Tuning a minibinder against an HTH deoR-type domain-containing protein

Target, from the Patescibacteria group (possibly one domain of the protein): MDSNHFFQLTLGVYRVTELFPKGEPLKLKIREKALEILSDLVLASPNPGVKRLEDAAPAINKNIKIIADFFDLAQSQKWIDSRNFLVLKREYNKIKQNIETELGGIGYRQDSKVKDGDPSEISSNQLFPRQKRIIDILKQNGGAQAGEILKSFEKLSKRTLRRDLGRLVREGMIERVGRCNKVFYKLPTLS

Starting minibinder: SEKAFREHQLRAIVRINRGRVRRARRALERAGSEDAREDYEDKVEIYQDAKRLARDEYRKLRAQ

This is the structural model for those sequences.
Amino acid sequence: MDSNHFFQLTLGVYRVTELFPKGEPLKLKIREKALEILSDLVLASPNPGVKRLEDAAPAINKNIKIIADFFDLAQSQKWIDSRNFLVLKREYNKIKQNIETELGGIGYRQDSKVKDGDPSEISSNQLFPRQKRIIDILKQNGGAQAGEILKSFEKLSKRTLRRDLGRLVREGMIERVGRCNKVFYKLPTLS
Amino acid sequence: SEKAFREHQLRAIVRINRGRVRRARRALERAGSEDAREDYEDKVEIYQDAKRLARDEYRKLRAQ
């Protein structure tokens, strides 16, 4: 991904919002959101490792939705030609799609359905080796805290493990149980 | 100009991430679990990196 493209898109946001009525608060809200997105994209780009992009992607996706909502609100005011917002929304959507493609793994195909209910039927073709080992550990122990899981890995950072655990929870492959300082992870129950 | 705007964007990135570091540190002080403390420690490190990268790029532009 070319970071100059991200800077040019942000310049486009400034050019469009400069056409807003004098003193319009939405101008500043849009510009601040665009700069937040730019910051996260630049962080993910200089050495675009999948890890940096995975860390930034949730914030980027959330903020792209928010700025698109702001564009829709501005468009409804009819201050300027609506094609300006169409172009900007399209460029931000391209970025969102590129992130999904670069993070695209075996586990998120177009049909991205995992068979319900039975953790023992989780396809190994859709799991990375580290994620499979996490699930095996939880099968053996009936549940574990992140620190306990980390002990089974020699060179894994806590941050990487938590990101893996978070992804497994979002995909429904494990459950996060407890609150505050008593969080642990276990395989889902069938009922 | 594009250079001046790029410098503005880079200064804004530094400002945004300085605020993010400050907020993450306050959240770290309030964290009720070891997992939450470690998560906020990771966020501080990430936001400090974003600040450093933007500052370095800004210096390169000024040197031209």
């Amino acid at each position: 991904m070319d970071s100059n493209h991200f800077f040019q898109l942000t310049l486009g946001v400034y050019r469009v919002t400069e056409l807003f009525p004098k003193g319009e608060p939405l101008k500043l809200k849009i510009r601040e959101k665009a700069l937040e997105i730019l910051s996260d994209l630049v962080l993910a780009s200089p050495n675009p490792g999948v890890k940096r992009l995975e860390d930034a992607a949730p914030a980027i996706n959330k903020n792209i939705k928010i700025i698109a909502d702001f564009f829709d609100l501005a468009q409804s005011q009819k201050w300027i030609d609506s094609r300006n917002f169409l172009v900007l929304k399209r460029e931000y959507n391209k970025i969102k799609q590129n992130i999904e493609t670069e993070l695209g793994g075996i586990g998120y195909r177009q049909d991205s359905k995992v068979k319900d209910g039975d953790p023992s039927e989780i396809s190994s073709n859709q799991l990375f080796p580290r994620q499979k080992r996490i699930i095996d550990i939880l099968k053996q122990n009936g549940g574990a805290q992140a620190g306990e899981i980390l002990k089974s890995f020699e060179k894994l950072s806590k941050r990487t493990l938590r990101r893996d655990l978070g992804r497994l929870v979002r995909e429904g492959m494990i459950e996060r149980v407890g609150r505050c300082n008593k969080v642990f992870y276990k395989l889902p129950t069938l009922s | 100009s594009e250079k001046a705007f790029r410098e503005h964007q880079l200064r804004a990135i530094v400002r945004i991430n300085r605020g993010r570091v400050r907020r993450a540190r306050r959240a770290l002080e309030r964290a009720g679990s070891e997992d939450a403390r470690e998560d906020y420690e990771d966020k501080v490190e990430i936001y400090q990196d974003a600040k450093r990268l933007a500052r370095d790029e800004y210096r390169k532009l000024r040197a031209q």

The site was mostly helical. The binder's first helix lay across target F7, L11, Y14, L35 and L38, beside acidic E32, E36 and D40, while its second reached target L43, K158 and R162. All structures and binding changes here were predicted computationally, with nothing measured at the bench. Each candidate was made from the best design so far, called the reference.

The first candidate carried D49S, at a second-helix aspartate that formed a salt bridge with target R52. It was expected to be a weaker binder and was dropped. Serine only grazed target L43, so losing the charge pair was the likely cost.

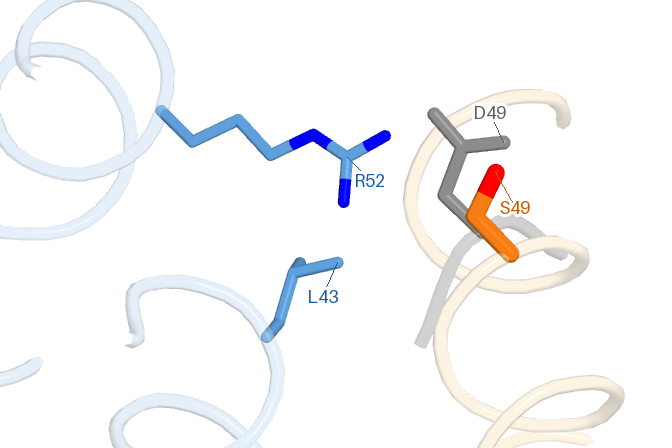
D49S near target L43 and R52, with the old side chain gray, the new one orange and target residues blue. Dashes in these pictures mark polar contacts in a single prediction; a bond that most other predictions lack is treated as absent in the text.

H8F replaced a first-helix histidine that lay against target Y14 and hydrogen-bonded to it. Expected to be a stronger binder, this candidate became the reference. Phenylalanine stayed against Y14 without the hydrogen bond, suggesting that a more hydrophobic ring was worth more there than the polar link.

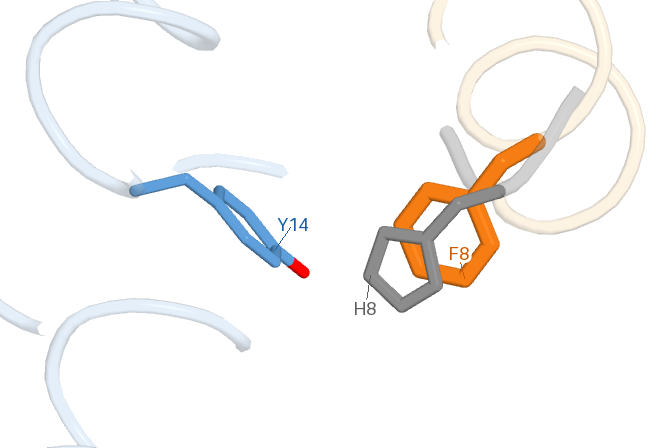
H8F beside target Y14.

Next came I13L, R20T and D39Q. Binder I13 sat against target F7, L38 and S39, while R20 and D39 paired with target D40 and R162, respectively. The prediction was a much weaker binder, and the reference stayed. No reliable pose emerged; reshaping a central side chain and removing the salt bridges could both have contributed.

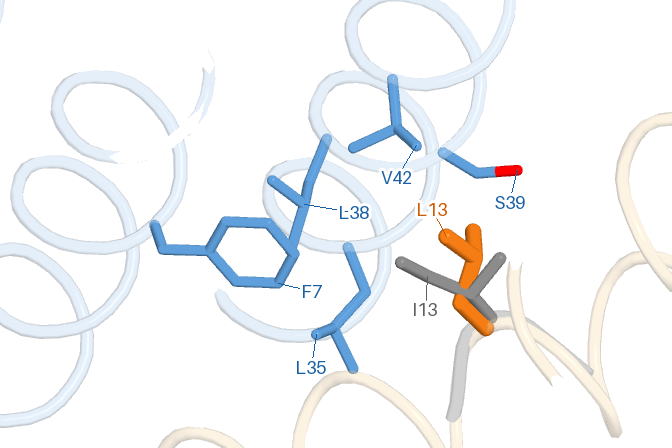
I13L overlaid on the reference pose, among target F7, L35, L38, S39 and V42.

S33T altered a loop residue with no lasting target contact in the reference. It was expected to bind about equally well and was not kept. Threonine found no partner either, so its extra methyl probably had little to act on.

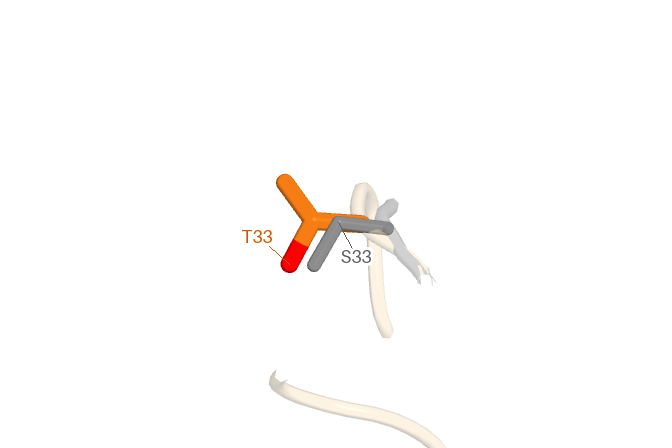
S33T, with the old binder overlaid on the new pose.

R20N removed the first-helix arginine paired with target D40. Predicted binding was about the same, leaving the reference in place. Asparagine made no steady contact and binder R15 lost target E32, but binder I13 gained target V42. The D40 salt bridge appeared dispensable by itself.

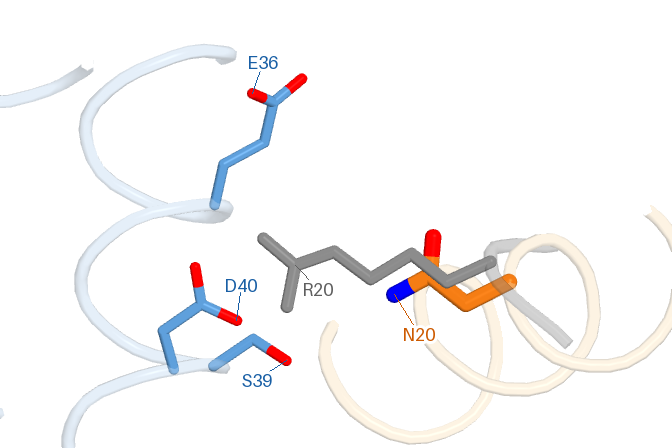
R20N near target E36, S39 and D40.

R6M, Q9A and I46R came together. Binder R6 hydrogen-bonded to target N4, Q9 did so to the backbone of target F7, and I46 touched target L43. The candidate was expected to be a comparable binder and was set aside. In a shifted pose, M6 and A9 still touched target F7, and R46 met target D55. Those hydrogen bonds seemed unnecessary, although opposing effects may have cancelled.

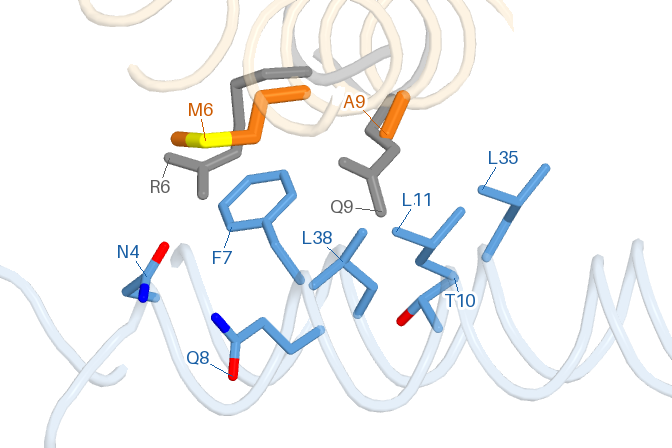
Q9A and R6M near target N4, F7, L11 and L38.

N17T changed the first-helix asparagine that hydrogen-bonded to target S39. This single mutation was expected to give a much weaker binder and was discarded. Threonine scarcely reached S39, the pose moved, and contacts with target E32 and E36 disappeared. Its hydroxyl probably sat too close to the backbone to replace the amide, and beta-branching is also less favorable in a helix.

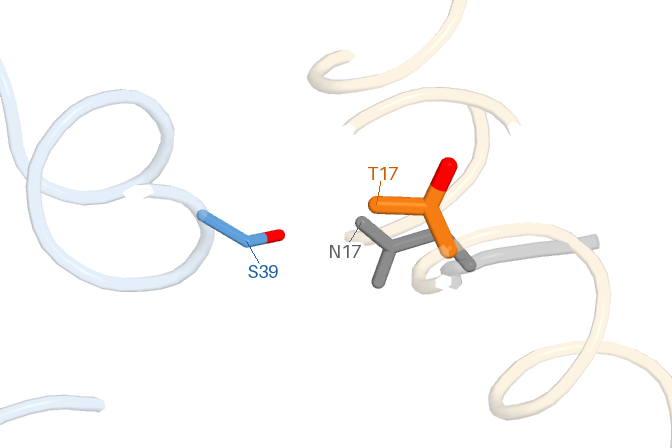
N17T beside target S39.

Another candidate combined A12E, I46L and L53Y. Binder A12 touched target L35, I46 touched target L43, and L53 only brushed target L43 and R52. A stronger binder was predicted, and all three mutations were carried forward. L46 added target R52 and D55, Y53 settled against target V42, and E12 kept its contact but approached the like-charged target E32. Broader second-helix packing may have outweighed that repulsion, though no mutation was tested alone.

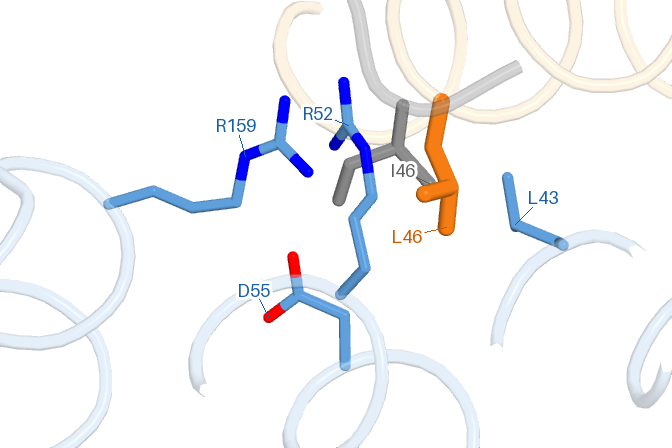
I46L among target L43, R52, D55 and R159.

F8N, E12I and D35E replaced the ring on target Y14, the glutamate on target L35 and an aspartate then paired with target R176. This candidate was expected to be a far weaker binder and went no further. It could not be placed confidently. Losing the ring was a plausible cause, but the other mutations could not be excluded.

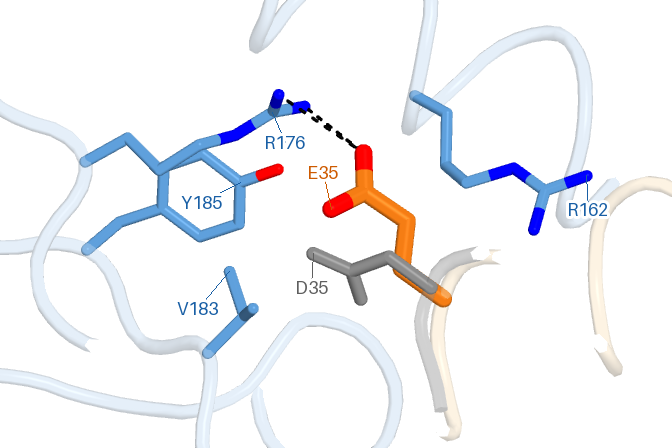
D35E near target R162, R176, V183 and Y185.

Q9A returned alongside V21A and L46E. Binder Q9 contacted target F7 and L38, V21 had no steady partner, and L46 lay against target L43, R52 and D55. The result was expected to be a stronger binder and took over as the reference. The pose shifted, with A9 on target F7 and E46 against target K51. An acid may have suited that partly basic surface, and alanine favors helices, but the contributions could not be separated.

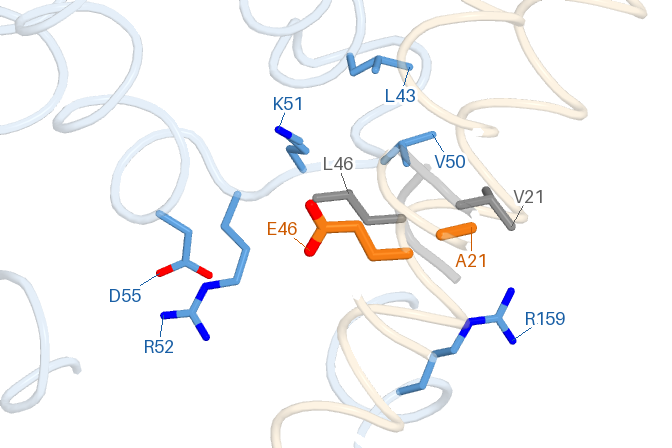
L46E and V21A with target L43, K51, R52, D55 and R159.

A9N, N17I and A50V changed residues that contacted target F7, S39 and L43, respectively. The expectation was a weaker binder, so none was retained. As the binder shifted, N9 hydrogen-bonded to target N4 and V50 met target S39 and L43, while I17 only skimmed target L35. As with threonine, losing the hydrogen bond at position 17 probably hurt, perhaps cushioned here by the new contacts.

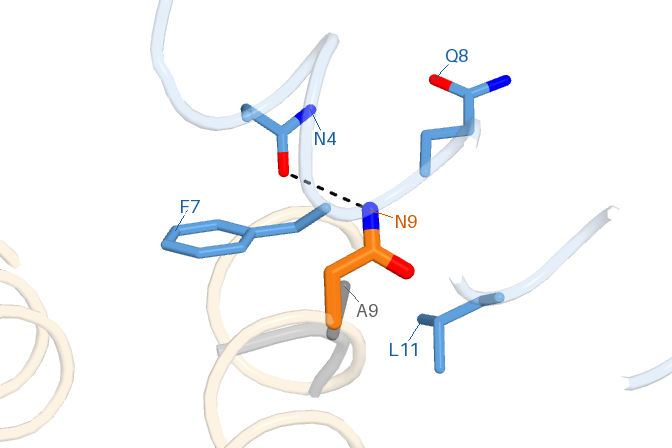
A9N near target N4, F7, Q8 and L11, with the old binder overlaid on the new pose.

F5Q, I13V and I16E all fell on the first helix. Binder F5 covered target T10, L11 and Y14, I13 met target L38 and S39, and I16 met target L35 and E36. Expected to be a much weaker binder, the candidate was rejected. Its placement was uncertain, but stripping hydrophobic surface while adding an acid near target E36 offered a reasonable explanation.

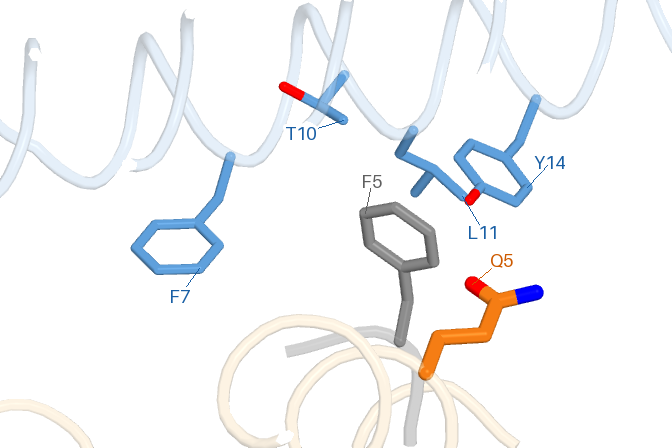
F5Q overlaid on the reference pose, beside target F7, T10, L11 and Y14.

L10I, R15K and E38K followed. Binder L10 touched target F7, R15 paired with target E32, and E38 hardly reached target K158. Expected binding was essentially unchanged, and so the reference stood. I10 kept its contact in a shifted pose, while neither lysine engaged the target steadily. The salt bridge to target E32 again looked optional.

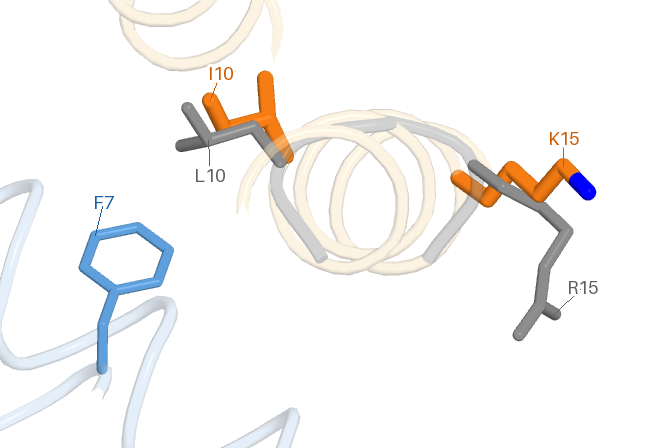
L10I and R15K with target F7, the old binder overlaid on the new pose.

F5Y, F8P and D49Y altered both rings around target Y14 and an aspartate by then paired with target R159. A far weaker binder was predicted, and the mutations were abandoned. There was no dependable pose to inspect. Proline was the leading suspect because it interrupts helical hydrogen bonding, though its effect was not isolated.

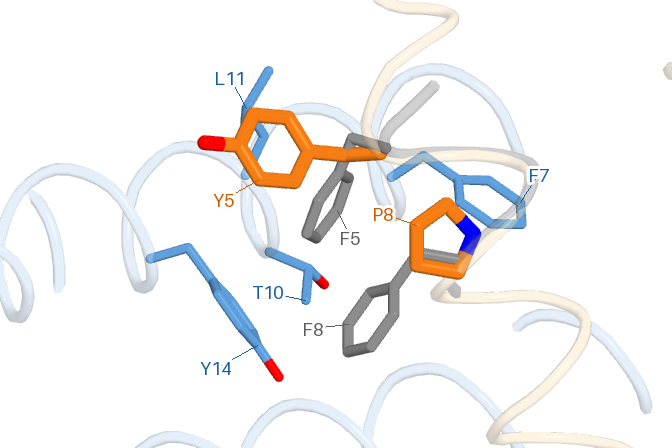
F5Y and F8P overlaid on the reference pose, near target F7, T10, L11 and Y14.

Y47W and Y58M replaced second-helix tyrosines that lacked persistent target contacts. The candidate was expected to be a stronger binder and became the reference. Neither new residue engaged the target steadily, although binder I13 regained target F7 and binder Y53 moved from target P48 back to V42. Direct contacts did not explain the gain.

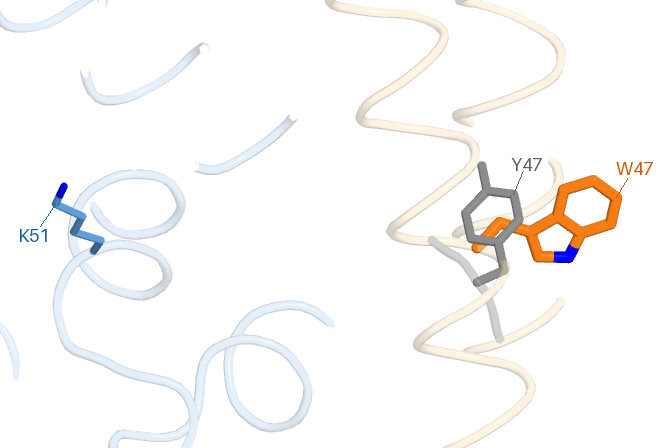
Y47W near target K51.

E2D, F5R and R20E changed the glutamate hydrogen-bonded to target Q8, the ring over target T10, L11 and Y14, and the arginine paired with target D40. This was expected to make a much weaker binder, and the reference held. No trustworthy pose was found. Charge on a hydrophobic patch and an acid facing target D40 were both likely liabilities.

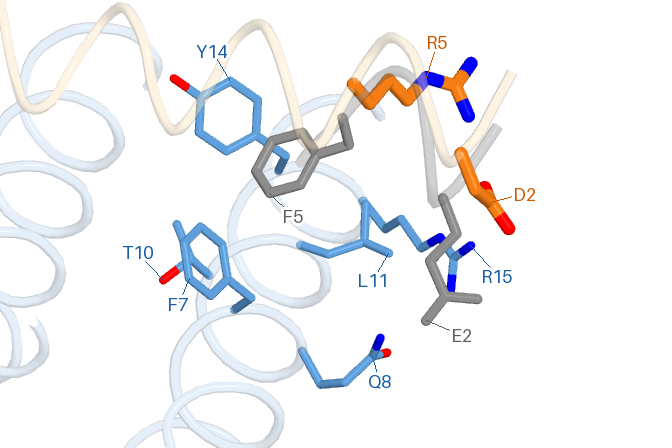
F5R and E2D overlaid on the reference pose, near target Q8, T10, L11 and Y14.

The best design carried H8F, Q9A, A12E, V21A, I46E, Y47W, L53Y and Y58M, and was expected to be a much stronger binder than the start, with a confidently modelled interface.

Its sequence: SEKAFREFALREIVRINRGRARRARRALERAGSEDAREDYEDKVEEWQDAKRYARDEMRKLRAQ

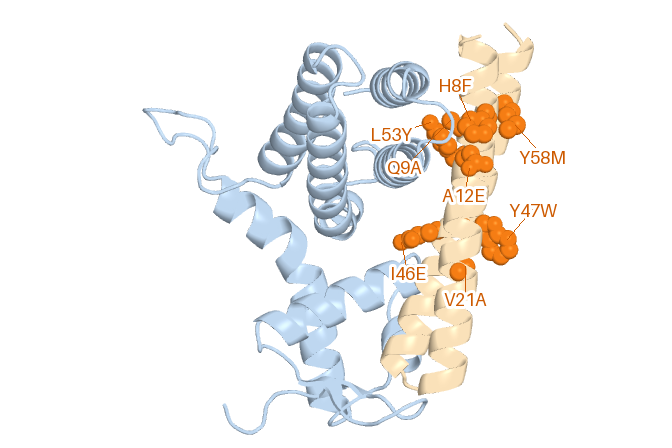
The final complex, with the target pale blue, the binder pale orange and side chains that differ from the start as orange spheres.

Overall, the predictions favored a hydrophobic face on the binder's first helix: phenylalanines at 5 and 8 around target Y14, alanine at 9 and an aliphatic residue at 10 against target F7, and isoleucines at 13 and 16 over target L38 and L35. Much of that evidence came from combined mutations. The best-supported polar contact was binder N17 to target S39, whereas the salt bridges from binder R15 and R20 appeared expendable.

On the second helix, the favored design put Y53 against target V42 and L43, and acids at 41, 42, 45 and 46 opposite target K158, R159 and R162. Aspartate was also preferred to serine at binder position 49. The predictions argued against replacing binder N17 and, less directly, against polar or charged residues at 5, 8 or 16, reshaping I13, and proline within the first helix.